Shaping a nanobody for an arginine-rich helix-turn-helix surface

A surface crowded with arginines is an awkward thing to bind: the side chains are long, mobile and costly to pull out of water. This site, on a helix-turn-helix protein from Pseudoxanthomonas, also mixes in glutamates and small uncharged residues, so its chemistry changes over short distances.

The target sequence is: MKATMAIRIRRARVGASLTQTQLADQLDVHRSAVPQWEREPGGTHPSVGHLSQIAVATKVAFEWLATGRGAEHAPAQPAHDARVYAANELEAGCLDALRRVPARKQTVICKLLDELTRKR

The starting nanobody is: DVQLVESGGGLVQPGGSLRLSCAYSGSISSIRIMDWYRQAPGKERELVAGIEFGASPPADSTNYADSVKGRFTISRDSAKNTVYLQMNSLKPEDTAVYYCNAFVYRRGRSYDYWGQGTQVTVSS

The two are predicted to dock like this:
Amino acid sequence: MKATMAIRIRRARVGASLTQTQLADQLDVHRSAVPQWEREPGGTHPSVGHLSQIAVATKVAFEWLATGRGAEHAPAQPAHDARVYAANELEAGCLDALRRVPARKQTVICKLLDELTRKR
Amino acid sequence: DVQLVESGGGLVQPGGSLRLSCAYSGSISSIRIMDWYRQAPGKERELVAGIEFGASPPADSTNYADSVKGRFTISRDSAKNTVYLQMNSLKPEDTAVYYCNAFVYRRGRSYDYWGQGTQVTVSS
């Protein structure tokens, strides 16, 4: 199923529990802008800057929002935040082991770790 | 999981009307959007109408493809857990399989659920 940018914007906004007006307010744009971005067909596309702001406000991946490729909510790597570098021998060993795992299985392992931490 | 069951399709003459129903069940409290799509033979599936659930039906927000505006109306009955597509002034180009879709959000997780589809044929 082909999902257009307008559909992805709408889904990201609703997923973040925002109304069109609330999203417009967060981006400091006129409230009519978001309905135009979500119009299918015949709407307007947000600027790259606004698309980036939408991704931040709705906590979705920019590449998915902009192109439809990749996961909607996946960070690129578990180590991209404050944990970019291993802090100790245990973490270094875990990283080493993870690097030897095929990429699709790495994704499964990262999902399990995310569930165990339940930061949300 | 969400289960969707479409009904109400059939054969109708041009200018006629049909009402499609999509009954939803299961883990329904997380449904935020329900859409109707259609797919004509040899064509890609296209969005026809959508409804964003508000706190109650009067607060719902609807949208329509340009090709069906003024002829089709999407609505829901929350007591019956059913979304409807009222199709009036039907044309041969409305002939397609119509699919109900539920888009569910839960804190960074999204899921699509699809019905099996119901055939609508507009023919003399």

Every structure and binding effect here comes from computation, with nothing measured. Residues are numbered sequentially along each chain, without an antibody numbering scheme. Substitutions are always in the nanobody, and each mutant is made from and compared with the parent, the best design so far.

1. Arginine 32 to lysine changes CDR1, the first binding loop. The model cannot place the starting nanobody reliably, so Arg32 has no assignable contacts. The substitution is predicted to be tolerated, with binding about unchanged, and the parent stays. Lysine preserves the positive charge and leaves the placement unresolved.

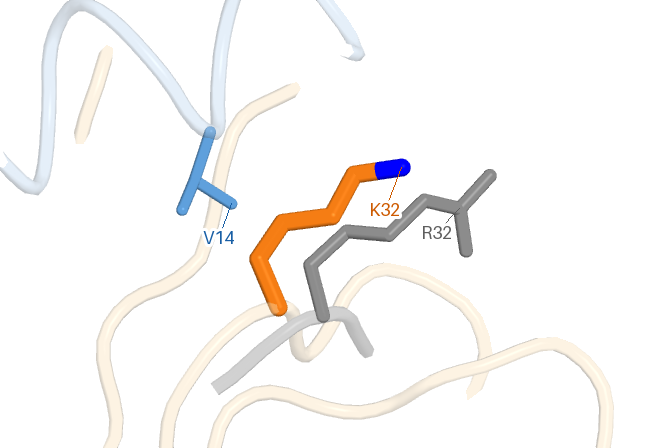
Arginine 32 to lysine near target Val14, with the old side chain gray, the new one orange and the target blue. The close-ups each come from a single predicted structure, whose polar contacts are dashed; only those that persist from model to model count as bonds in the text.

2. Tyrosine 105 to arginine and arginine 107 to proline alter CDR3, where neither old residue has a known partner. This mutant is predicted to bind more weakly. It also lacks a dependable pose, so contacts cannot explain the decline.

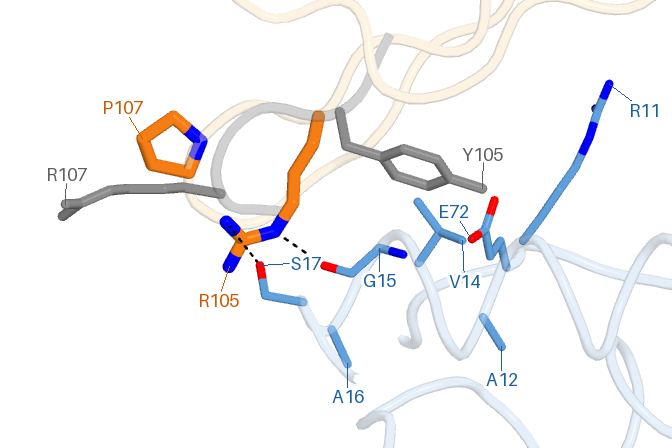
Tyrosine 105 to arginine and arginine 107 to proline, with target Arg11, Val14, Gly15, Ser17 and Glu72.

3. Arginine 32 to phenylalanine and isoleucine 33 to proline in CDR1 come with glycine 108 to serine in CDR3, again without established parent contacts. By the model, the result is less likely to bind. Its placement is uncertain, and although adding proline and removing glycine both restrict a backbone, that explanation is only a guess.

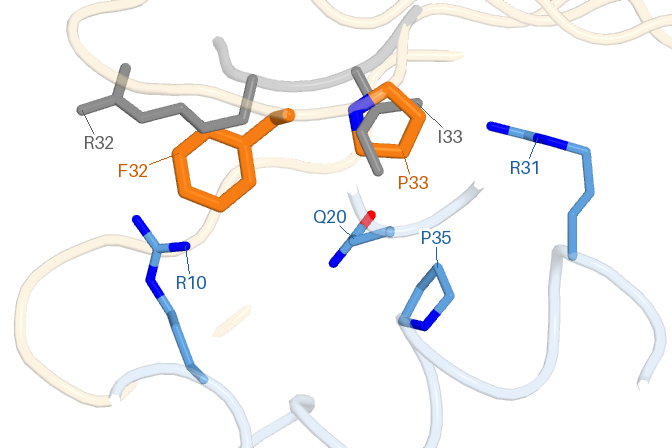
Arginine 32 to phenylalanine and isoleucine 33 to proline, the parent overlaid on the mutant's pose, with target Arg10, Gln20, Arg31 and Pro35.

4. Glutamate 52 to tyrosine in CDR2 joins tyrosine 105 to glutamate and aspartate 112 to serine in CDR3, in the same unplaced parent. Together they are predicted to diminish binding. No reliable contacts emerge, though a net loss of negative charge may suit this basic surface poorly.

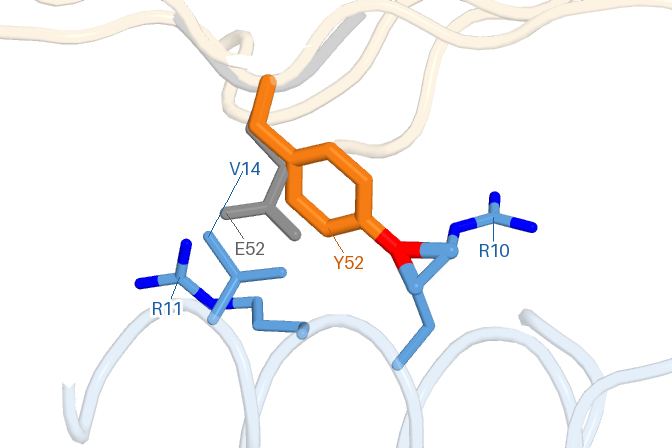
Glutamate 52 to tyrosine, the parent overlaid on the mutant's pose, with target Arg10, Arg11 and Val14.

5. Glycine 54 to arginine and serine 56 to proline replace CDR2 residues with no defined partners. The modelled interface improves, and this mutant becomes the parent. There is now a credible pose, in which Pro56 rests against target Thr19 while Arg54 makes no persistent contact. Both substitutions could stiffen the loop into a useful shape, so neither can take sole credit.

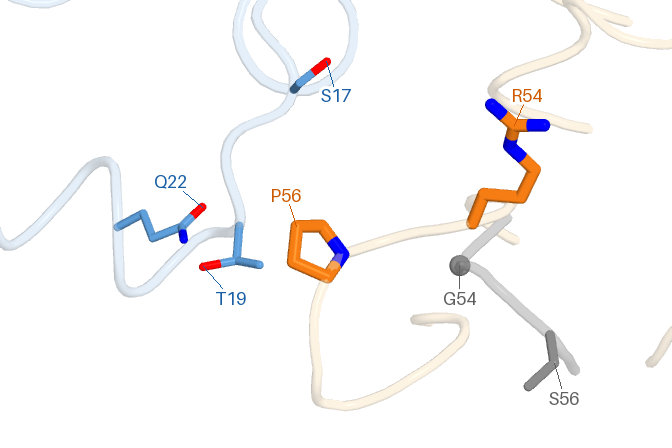
Serine 56 to proline and glycine 54 to arginine, the parent overlaid on the mutant's pose, with target Ser17, Thr19 and Gln22.

6. Serine 110 to aspartate changes a CDR3 residue that hydrogen-bonds to target Glu72. The substitution is predicted to be severely damaging. The nanobody no longer settles into a reliable pose, plausibly because a larger, negatively charged side chain sits badly beside that glutamate.

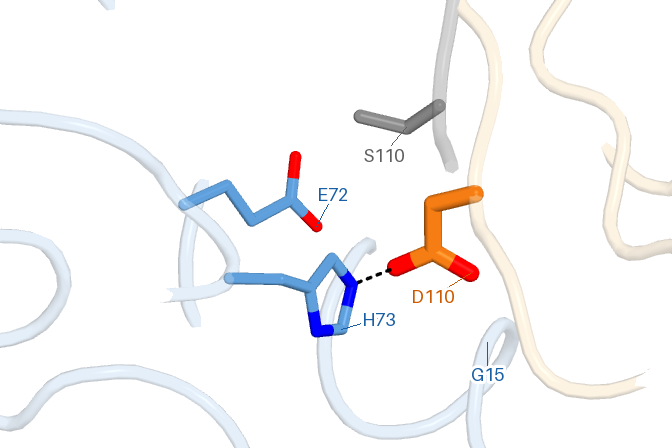
Serine 110 to aspartate, with target Gly15, Glu72 and His73.

7. Arginine 32 to leucine replaces a side chain that lies against target Val14. The mutant is far less likely to bind, by the model, and its placement becomes uncertain. Leucine might seem a natural partner for valine, but arginine's reach or polar tip probably supplies something that a short, branched hydrocarbon cannot.

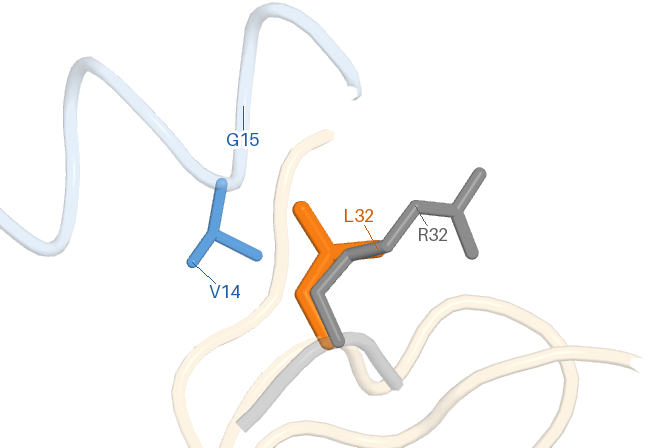
Arginine 32 to leucine, with target Val14 and Gly15.

8. Serine 110 to tyrosine exchanges the small hydroxyl partner of target Glu72 for an aromatic one. Binding is predicted to be much weaker, with no trustworthy pose. Since neutral tyrosine fares poorly as well as aspartate, limited room may matter here beyond any charge repulsion.

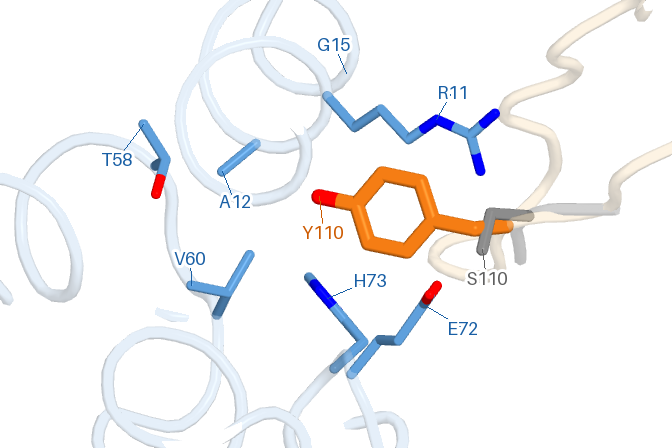
Serine 110 to tyrosine, with target residues including Arg11, Val60, Glu72 and His73.

9. Arginine 32 to threonine, isoleucine 33 to leucine and serine 110 to methionine come together. In the parent, Arg32 touches target Val14, Ile33 touches target Arg10 and Val14, and Ser110 bonds to target Glu72. The modelled interface deteriorates, leaving no dependable contacts. Shortening residue 32 and enlarging residue 110 echo the preceding mutants, but the effects cannot be separated.

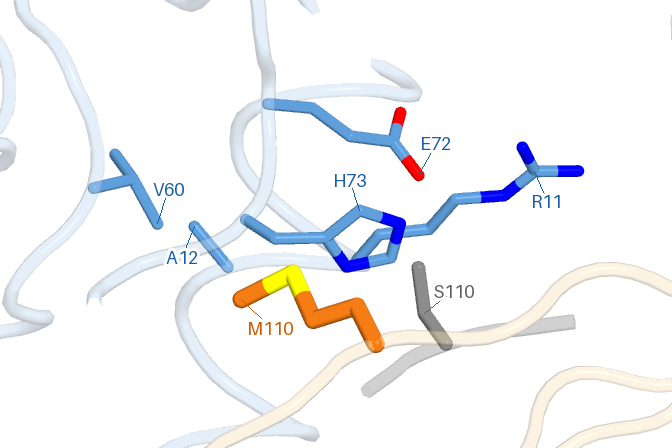
Serine 110 to methionine, with target Arg11, Ala12, Val60, Glu72 and His73.

10. Phenylalanine 103 to tryptophan enlarges a CDR3 ring that leans on target Arg11. This mutant is predicted to bind much more tightly and becomes the parent. Trp103 keeps that contact and also reaches target Val14 and Gly15. Glycine leaves the helix surface exposed, and the broader indole probably covers this shallow spot while still lying along the arginine. Here the gain belongs to a single substitution.

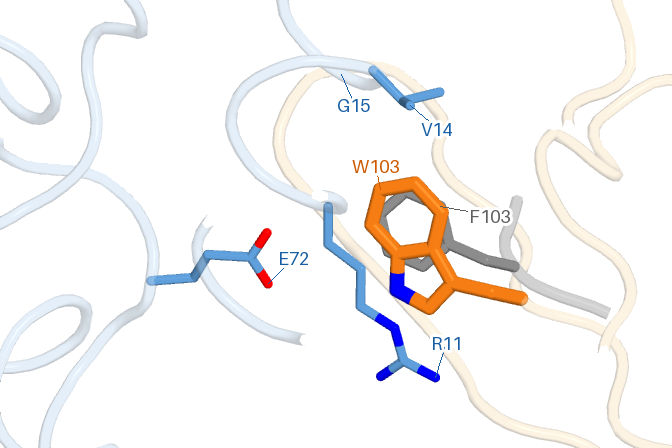
Phenylalanine 103 to tryptophan, with target Arg11, Val14, Gly15 and Glu72.

11. Isoleucine 33 to leucine is combined with tyrosine 105 to leucine and aspartate 112 to glutamine. In this parent, Ile33 contacts target Arg10, Arg11 and Val14, Tyr105 contacts target Gly15 and His73, and Asp112 forms a salt bridge with target Arg11. The combination is predicted to diminish binding sharply. Of those target partners, Leu33 retains only Arg10, Leu105 trades His73 for Ser17, and Gln112 merely grazes Arg11, along with Ile7. The nanobody shifts, gaining contacts with target Glu40, Pro41 and Arg10, but losing Tyr37 and Arg45 packing against target Met1 and the hydrogen bond from Arg32 to the target's Val14 backbone. The missing salt bridge and reduced packing at position 33 are plausible causes, though neither is isolated.

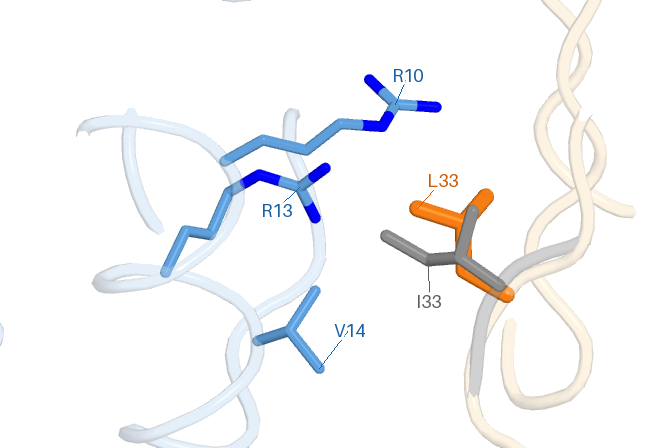
Isoleucine 33 to leucine, the parent overlaid on the mutant's pose, with target Arg10, Arg13 and Val14.

12. Glutamate 52 to phenylalanine accompanies tyrosine 105 to serine and glycine 108 to aspartate. Glu52 pairs with target Arg13 and touches Val14, although the target's like-charged Glu38 is close. Tyr105 covers target Gly15 and His73, and the Gly108 backbone hydrogen-bonds to that histidine. The modelled interface deteriorates badly, and no clear pose survives. Phenylalanine cannot replace the salt bridge, which may outweigh any relief from repulsion, but either CDR3 substitution could also contribute.

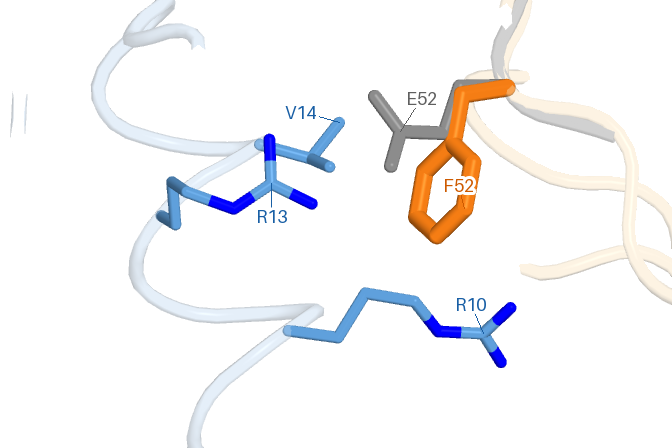
Glutamate 52 to phenylalanine, the mutant overlaid on the parent's pose, with target Arg10, Arg13 and Val14.

13. Asparagine 101 to aspartate, tryptophan 103 to histidine and glycine 108 to lysine all fall in CDR3. Asn101 hydrogen-bonds to target Arg11, Trp103 spans target Arg11, Val14 and Gly15, and Gly108 bonds to target His73. The model finds this mutant far less likely to bind and cannot place it reliably. Aspartate could in principle pair with the arginine, but a smaller, more polar ring or the loss of a flexible glycine may cost more.

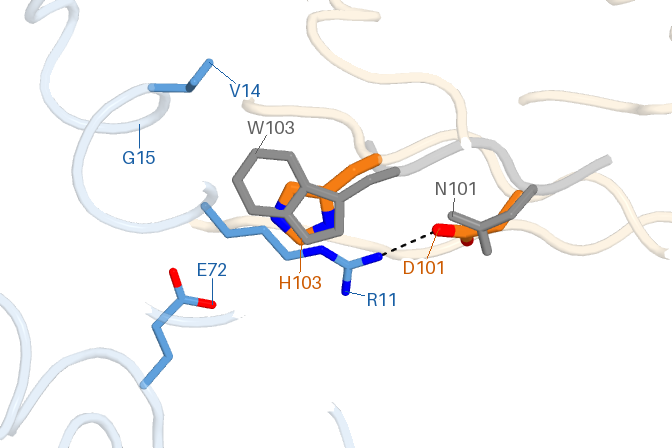
Tryptophan 103 to histidine and asparagine 101 to aspartate, with target Arg11, Val14, Gly15 and Glu72.

14. Methionine 34 to valine in CDR1 joins tyrosine 105 to leucine and serine 110 to glycine. Met34 has no lasting target contact, Tyr105 meets target Gly15 and His73, and Ser110 bonds to target Glu72. The set is predicted to boost binding and is carried forward. Val34 still lacks a steady partner, Leu105 keeps only target Gly15, and Gly110 just brushes target Glu72. Binder Asn63 also loses its hydrogen bond to target Arg10, and Trp103 its contact with target Val14. These losses do not explain the gain, which might come from easier loop geometry or better internal packing.

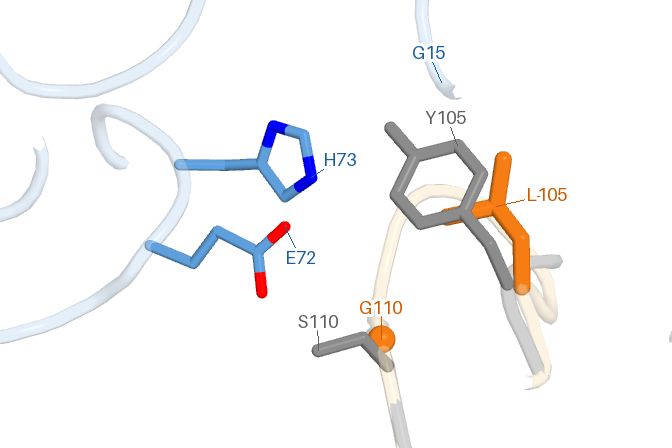
Tyrosine 105 to leucine and serine 110 to glycine, with target Gly15, Glu72 and His73.

15. Glycine 50 to serine and arginine 54 to serine alter CDR2, where Gly50 lightly contacts target Arg10 and Arg54 lies near the like-charged target Arg13. The pair is predicted to be strongly damaging. Ser50 gains a hydrogen bond to target Arg10, and Ser54 has no stable contact, so the apparent repulsion is gone. Both changes look helpful, leaving the outcome unexplained by contacts. Perhaps the loop's shape depends on one of the old residues.

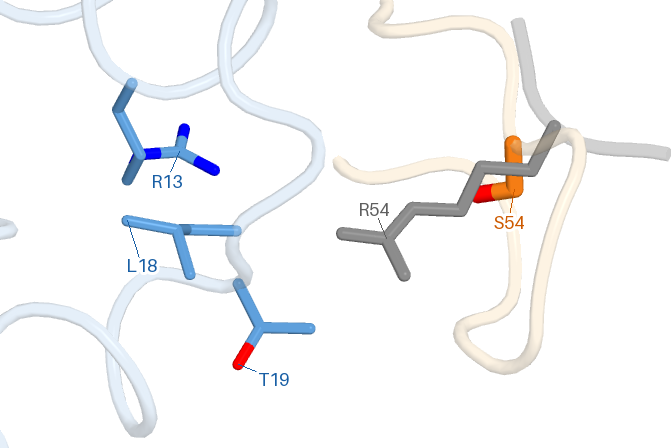
Arginine 54 to serine, with target Arg13, Leu18 and Thr19.

The best design overall is mutant 14, predicted to bind much more tightly than the start and modelled with a confident interface. It carries methionine 34 to valine, glycine 54 to arginine, serine 56 to proline, phenylalanine 103 to tryptophan, tyrosine 105 to leucine and serine 110 to glycine.

Its sequence is: DVQLVESGGGLVQPGGSLRLSCAYSGSISSIRIVDWYRQAPGKERELVAGIEFRAPPPADSTNYADSVKGRFTISRDSAKNTVYLQMNSLKPEDTAVYYCNAWVLRRGRGYDYWGQGTQVTVSS

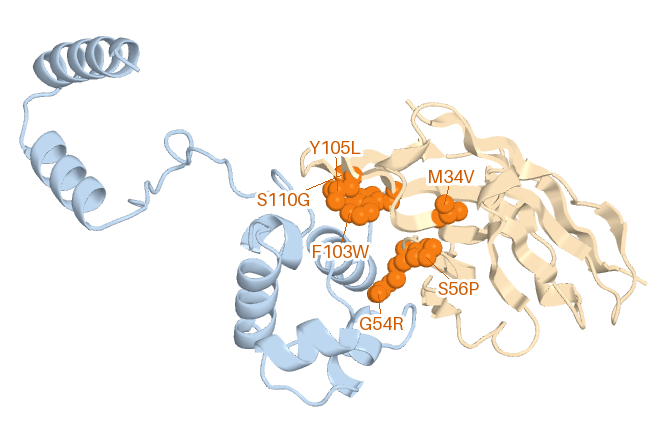
The final complex, with the target pale blue, the nanobody pale orange and side chains that differ from the start as orange spheres.

Against this target, the predictions favor acidic partners for the arginines. Binder Asp35, Glu52, Asp66 and Asp112 pair with target Arg10, Arg13, Arg39 and Arg11 respectively, and binder Asn101 adds a hydrogen bond to the last. None was changed alone, so their individual importance is inferred.

For packing, the predictions favor covering the target helix around Arg11, Val14 and Gly15 with a broad tryptophan at binder position 103 and a long arginine at 32, both supported by single substitutions. Ile33 and Leu105 complete that patch. Framework Tyr37, Arg45 and Trp114 gather around target Met1, while the Gly108 backbone meets target His73.

The model also prefers a small residue at binder position 110, serine or glycine, and a CDR2 that keeps Gly50, Arg54 and Pro56 together. It argues against acid or bulk at 110, leucine at 32 and, less certainly, removing the carboxylates at 52 and 112. An extra hydrogen bond or one less nearby like charge is not enough reason to expect tighter binding here.